# Substitutions in a minibinder for molybdopterin synthase

The target is the molybdopterin synthase catalytic subunit from Verrucomicrobiota.

Target sequence: MSVGISVSLIDGPLERPRISFPLEGATGVIVEFFGVVRGCERGRSIVALDYEAYRAMAQKELERIAEEVGDRGLCHELVLIHRIGRVPVGEPSLYLRVSAERRGTAFRIAEEVIRRLKTDVPIWKAAVDAEADPKAAETVRESGSSRFRAPS

Starting binder sequence: DENFSPKQEKLLMLGFKYSKGNGGKLTEKQIQDLIDKSKDLLTPKQLEELVSELNRLPVYSDGTFKGKHAFDVFYQVFQKADEEEKKALQ

All structures and binding changes here are computed predictions, not laboratory measurements.

## Step 1

In which direction does changing the binder's isoleucine 35 to valine shift affinity for the target?

Result: Neither; predicted affinity is about the same. In helix 2, Ile35 rests against the target's Phe148. The shorter valine gives up that contact and only grazes target residues Arg149, Ala150 and Pro151. Other binder residues also surround Phe148, which may explain the tolerance. The starting design remains the incumbent, the best so far.

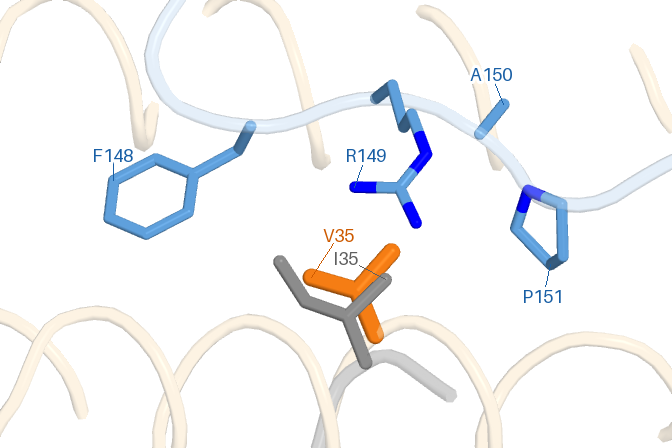
Isoleucine 35 to valine, with the old side chain gray, the new one orange, and target residues Phe148 through Pro151 blue. The close-ups each come from a single predicted structure, whose polar contacts are dashed; a bond that most other predictions lack is treated as absent in the text.

## Step 2

Is binding diminished in the variant combining isoleucine 35 to leucine with phenylalanine 65 to tyrosine?

Result: No, predicted binding is undiminished. Leu35 leans on the target's Pro151 instead of Phe148. In a binder loop, Tyr65 keeps the contact with Phe148 and hydrogen-bonds to target Arg147, against which phenylalanine simply packed. Meanwhile, binder Glu28 loses its salt bridge to Arg147, and binder Val51 parts from Phe148. Gains and losses may cancel, and neither substitution is kept.

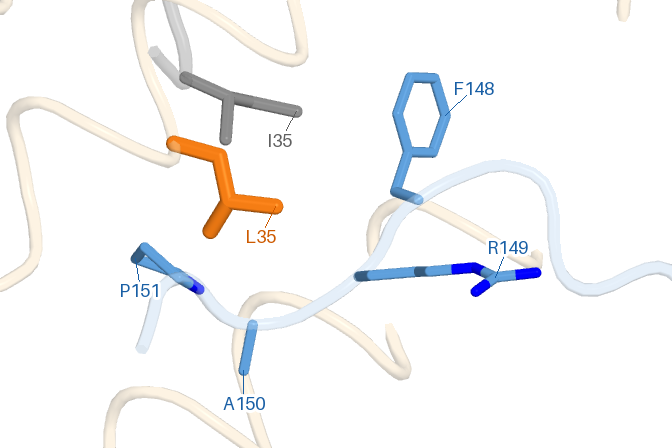
Isoleucine 35 to leucine, beside target residues Phe148 through Pro151.

## Step 3

Does changing serine 19 to alanine cost us anything in binding?

Result: No, the model predicts a gain. Ser19, in helix 1, hardly reaches the target's Trp124, whereas alanine settles against it. A methyl side chain plausibly suits the indole ring better than a hydroxyl that needs a polar partner. The gain comes even though binder Pro58 and Val59 lose their contacts with target Thr139 and Val140, respectively. This variant becomes the incumbent.

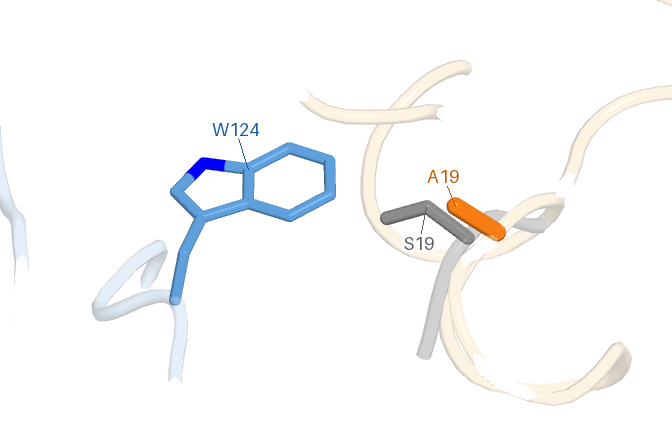
Serine 19 to alanine, beside the target's Trp124.

## Step 4

How is binding affected by changing glutamate 48 to asparagine?

Result: Hardly at all, by prediction. Both side chains at this helix 3 position merely brush the target's Ala150. The glutamate has no salt bridge across the interface, so removing its charge probably sacrifices little. The incumbent stands.

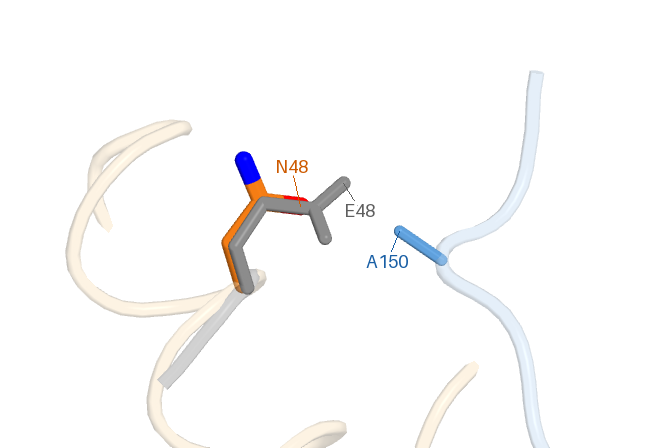
Glutamate 48 to asparagine, near the target's Ala150.

## Step 5

Is the phenylalanine 16 to valine variant an improvement over the incumbent?

Result: No, it is a setback for predicted binding. From helix 1, Phe16 spreads across the target's Val121, Pro122 and Trp124. Valine still meets Pro122 and Trp124 but loses Val121. Binder Lys20 gains hydrogen bonds to the target backbone at Val121 and Ile123, yet in this sequence they apparently do not make up for the missing ring. The incumbent is unchanged.

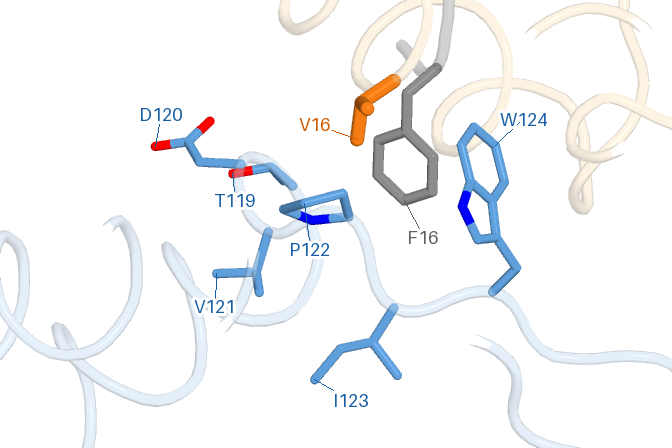
Phenylalanine 16 to valine, facing target residues Thr119 through Trp124.

## Step 6

Does the phenylalanine 16 to glutamate variant retain, exceed or fall short of the incumbent's binding?

Result: It falls far short in the prediction. The model cannot place this binder on the target reliably, so there are no new contacts to interpret. Phe16 lies against the largely nonpolar target residues Val121, Pro122 and Trp124, where a carboxylate would presumably shed water without finding a compensating charge. The substitution is dropped.

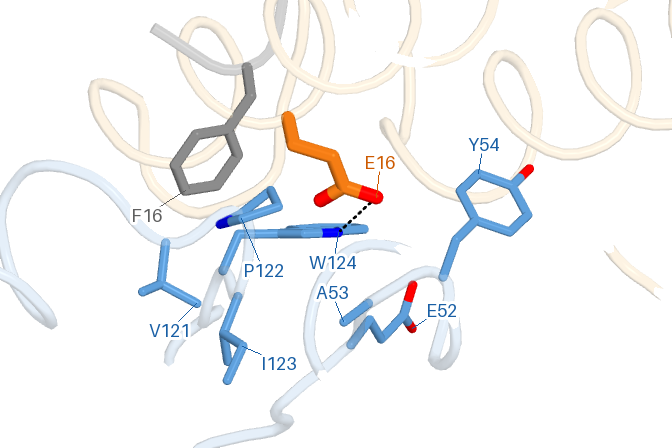
Phenylalanine 16 to glutamate, with target residues including Tyr54, Val121, Pro122 and Trp124.

## Step 7

Which way does affinity move on changing lysine 17 to arginine?

Result: Neither way; computed affinity holds. Lys17, in helix 1, lies against the target's Asp120 and forms a salt bridge with it. Arginine loses the packing but preserves the bridge, suggesting that either positive side chain serves here. The incumbent keeps lysine.

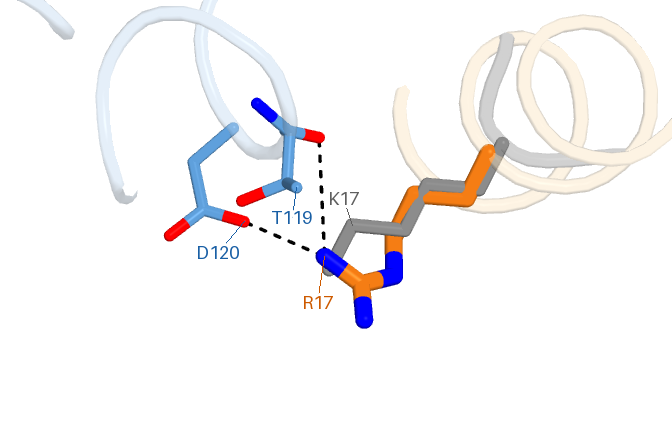
Lysine 17 to arginine, near the target's Thr119 and Asp120.

## Step 8

Is binding diminished in the lysine 20 to arginine variant?

Result: No, it is modelled as undiminished. Either side chain reaches from helix 1 to hydrogen-bond with the backbone of target Lys118, as expected of long hydrogen-bond donors. Arginine also touches target Thr119, and binder Asn55 picks up target Ser145, but these additions bring no clear advantage. The incumbent stays.

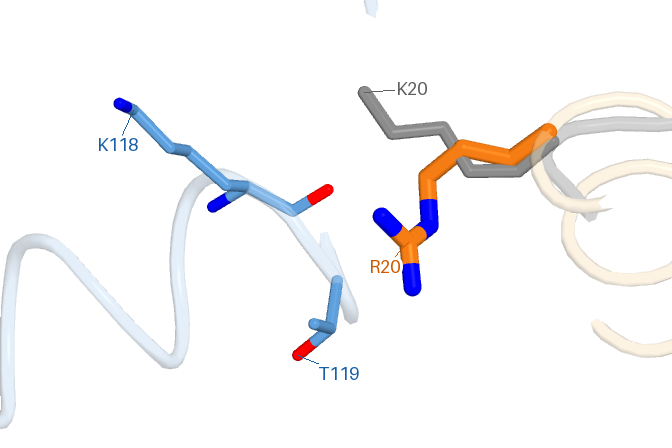
Lysine 20 to arginine, beside the target's Lys118 and Thr119.

## Step 9

Does changing leucine 12 to phenylalanine cost us any binding?

Result: Yes, predicted binding weakens. Leu12, in helix 1, sits against target Met57, and phenylalanine reaches target Tyr54 as well. Binder Phe4, Met13 and Asp72 also gain contacts, but binder Phe71 and Tyr75, in helix 4, both lose Met57. The larger ring may crowd a patch that is already well filled, so that added contacts come at the expense of more useful ones. Leucine stays.

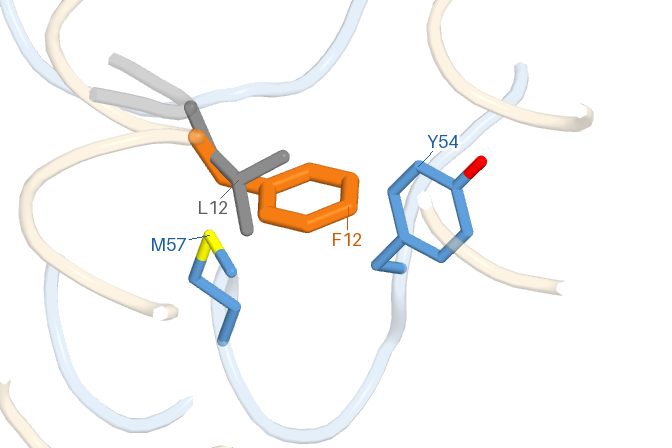
Leucine 12 to phenylalanine, beside the target's Tyr54 and Met57.

## Step 10

How is binding affected by changing isoleucine 35 to leucine on its own?

Result: It is essentially unaffected in the model. As in step 2, residue 35 trades the target's Phe148 for Pro151, and binder Val51 loses Phe148 too. Farther away, binder Lys20 gains contact with target Lys118 and Thr119. This stretch of target loop seems to accept either branching pattern, and the incumbent stands.

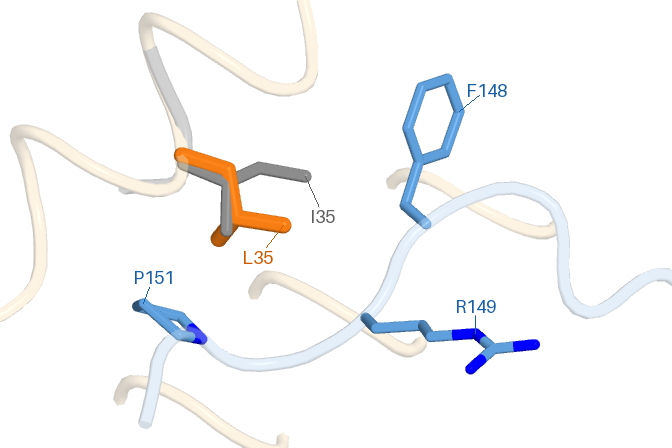
Isoleucine 35 to leucine, with the target's Phe148, Arg149 and Pro151.

## Step 11

Is the tyrosine 75 to lysine variant an improvement over the incumbent?

Result: No, predicted binding is far worse. In helix 4, Tyr75 covers the target's Tyr54 and Met57, while lysine reaches only Tyr54. Helix 1 contacts also shift: among other changes, binder Ala19 loses target Trp124, and binder Met13 exchanges target Asp120 for Glu61. A flexible, charged chain is probably a poor replacement for a broad ring on this hydrophobic patch. Tyrosine is kept.

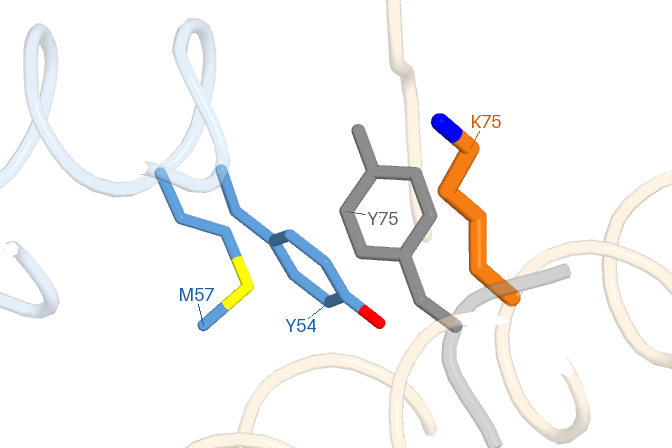
Tyrosine 75 to lysine, facing the target's Tyr54 and Met57.

## Step 12

Does combining isoleucine 35 to valine with arginine 56 to lysine retain, exceed or fall short of the incumbent's binding?

Result: It is predicted to retain it. Val35 again loses the target's Phe148. At position 56, in helix 3, a glancing approach to target Ser143 becomes an equally faint one to Arg141, and binder Asn55 gains target Ser145. Exchanging positive residues at the fringe of the interface appears to matter little. Neither substitution is carried forward.

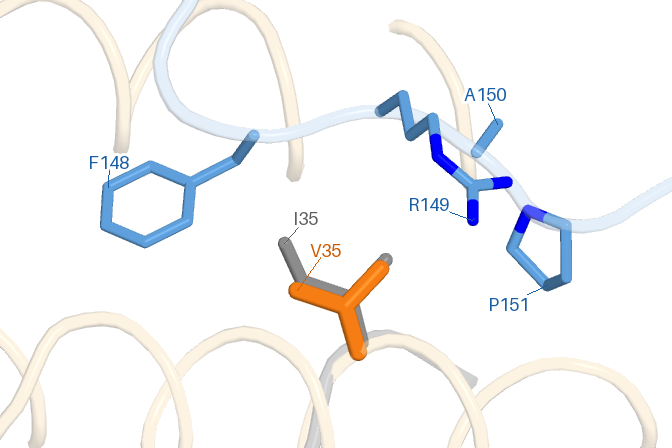
Isoleucine 35 to valine, near target residues Phe148 through Pro151.

## Step 13

In which direction does changing lysine 39 to arginine shift affinity?

Result: Neither; affinity is expected to stay level. Lys39, in helix 2, lies along the target's Pro151 and hydrogen-bonds to the backbone of its last residue, Ser152. Arginine keeps only the proline contact. A hydrogen bond to a chain end may be worth little because such ends are often mobile and hydrated. The incumbent remains.

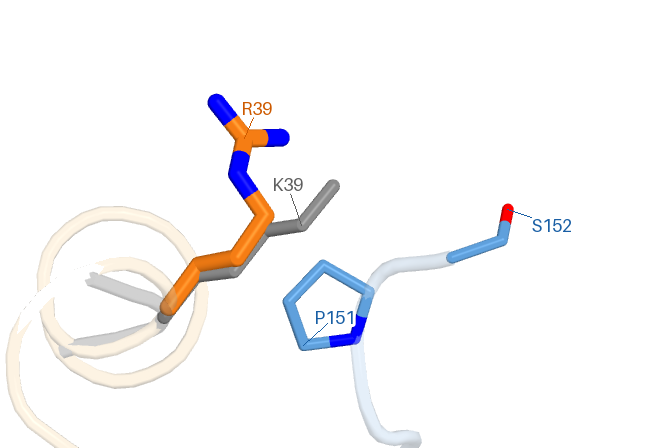
Lysine 39 to arginine, beside the target's Pro151 and Ser152.

## Step 14

Is binding diminished in the glycine 24 to glutamate variant?

Result: No, predicted binding is enhanced. Gly24, in the loop between helices 1 and 2, has no lasting contact with the target. Glutamate lies against target Trp124 and Lys125 and hydrogen-bonds to the Lys125 backbone; no salt bridge is seen. This new attachment seems to outweigh the loss of the bond from binder Lys20 to the backbone of target Lys118. The new incumbent carries Ala19 and Glu24.

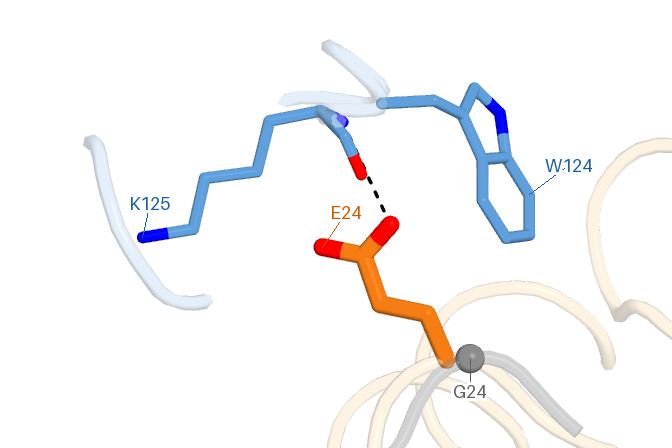
Glycine 24 to glutamate, beside the target's Trp124 and Lys125.

## Step 15

Is the variant combining phenylalanine 16 to valine with lysine 17 to arginine an improvement over the incumbent?

Result: Yes, modelled binding improves. Val16 keeps target Pro122 but gives up Val121 and Trp124, while Arg17 maintains the salt bridge to target Asp120. Binder Met13 gains target Glu61, and binder Lys20 now touches target Thr119 and hydrogen-bonds to the Ile123 backbone.

Valine alone is unfavorable in step 5 and arginine alone is neutral in step 7, but both variants lack Glu24. Perhaps the hold of Glu24 on target Trp124 makes the ring dispensable, or perhaps the substitutions cooperate. The contacts do not settle this, since the Ile123 bond also appears in step 5. Both substitutions enter the incumbent.

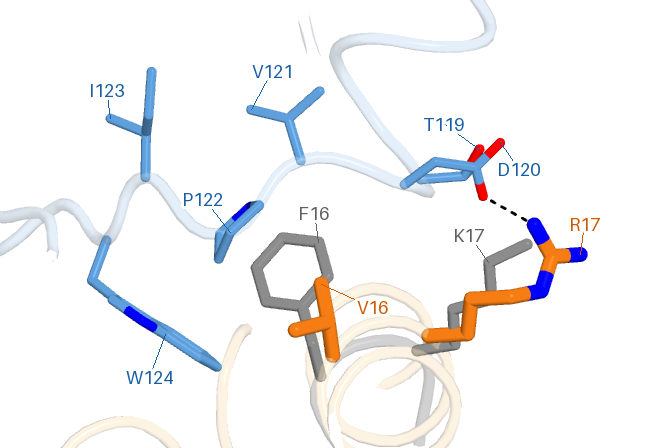
Phenylalanine 16 to valine and lysine 17 to arginine, facing target residues Thr119 through Trp124.

## Step 16

Does combining glutamate 24 to glutamine with lysine 29 to glutamate retain, exceed or fall short of the incumbent's binding?

Result: It retains it, according to the model. Gln24 preserves the contact with target Trp124 and the hydrogen bond to the Lys125 backbone, suggesting that shape and hydrogen bonding matter more here than charge. Position 29, in helix 2, makes no persistent target contact in either form. Elsewhere, binder Lys20 meets target Lys118, and binder Lys25 nears the similarly charged target Arg42. The incumbent holds.

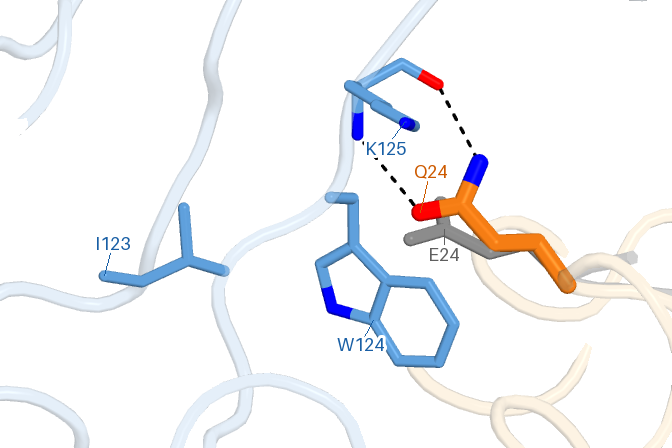
Glutamate 24 to glutamine, with the target's Ile123, Trp124 and Lys125.

## Step 17

Which way does affinity move on changing glutamate 24 to isoleucine together with tyrosine 75 to alanine?

Result: Downward; predicted affinity drops sharply. Ile24 loses target Trp124 and the bond to the Lys125 backbone, and only skims target Arg42. Ala75 still touches target Tyr54 but not Met57. Binder Ala19, Tyr60 and Asp72 also lose packing against target Trp124, Thr139 and Tyr54, respectively. Steps 11 and 14 suggest that both positions matter, so the loss cannot be assigned to either alone. Neither substitution is kept.

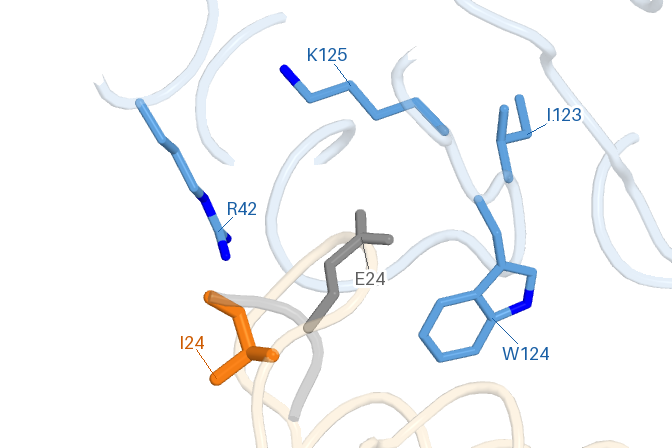
Glutamate 24 to isoleucine, with the target's Arg42 and Ile123 through Lys125.

## Step 18

Does changing serine 61 to lysine cost us anything in binding?

Result: No, computed binding holds. Ser61, in a binder loop, forms a backbone-to-backbone hydrogen bond with target Glu138. Lysine replaces that bond with packing against the same residue, forming no salt bridge despite their opposite charges. The exchange appears even, and the incumbent keeps serine.

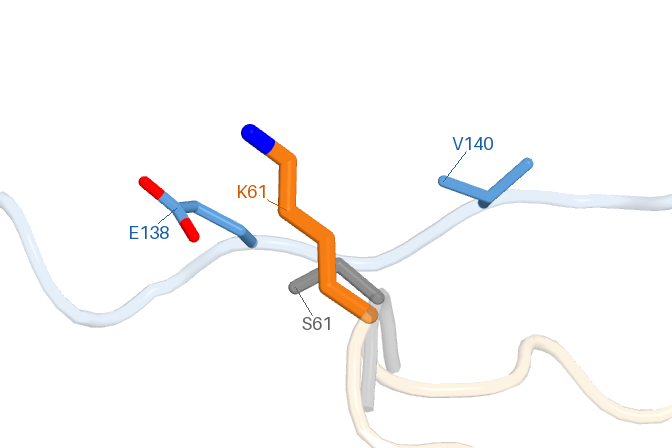
Serine 61 to lysine, near the target's Glu138 and Val140.

## The final design and what the target wants

The best design overall is the incumbent from step 15, predicted to bind far better than the start. It carries serine 19 to alanine, glycine 24 to glutamate, phenylalanine 16 to valine and lysine 17 to arginine.

Final binder sequence: DENFSPKQEKLLMLGVRYAKGNGEKLTEKQIQDLIDKSKDLLTPKQLEELVSELNRLPVYSDGTFKGKHAFDVFYQVFQKADEEEKKALQ

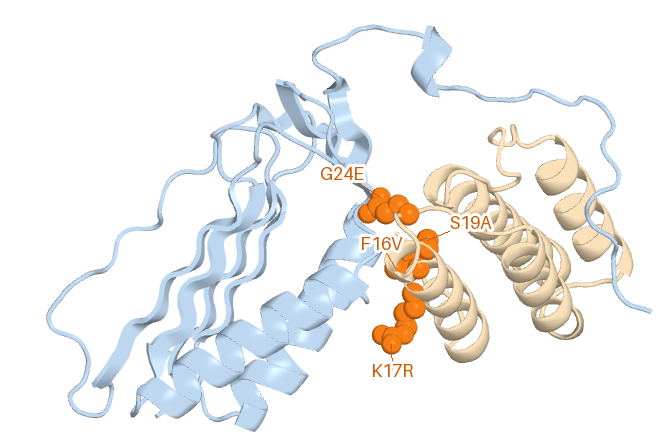
The whole final complex, with the target pale blue, the binder pale orange and the side chains that differ from the start as orange spheres.

At the target's Tyr54 and Met57, the predictions favor closely fitted hydrophobic cover from binder Leu12, Met13, Phe71 and Tyr75. Of the residues tried, leucine is preferred at 12 and aromatic tyrosine at 75.

Along target Asp120 through Lys125, they favor a small nonpolar residue at binder position 19 and a side chain at 24, glutamate or glutamine, that can hydrogen-bond to the backbone. Lysine or arginine serves at 17 and 20. Position 16 appears to need a nonpolar residue, with valine favored only in the company of Arg17 and Glu24.

The target's tail, around Phe148, is held by nonpolar binder residues Ile31, Ile35, Val51, Leu54 and Phe65, while binder Gln32 and Asn55 hydrogen-bond to its backbone. Most of these are never varied, so their importance is inferred from the modelled structure. The substitutions tried at binder positions 35, 39, 48, 56, 61 and 65 leave predicted binding about level.

The predictions argue against glutamate at binder position 16, lysine at 75, a bulky ring at 12, and giving up the hydrogen bond at 24 together with the ring at 75.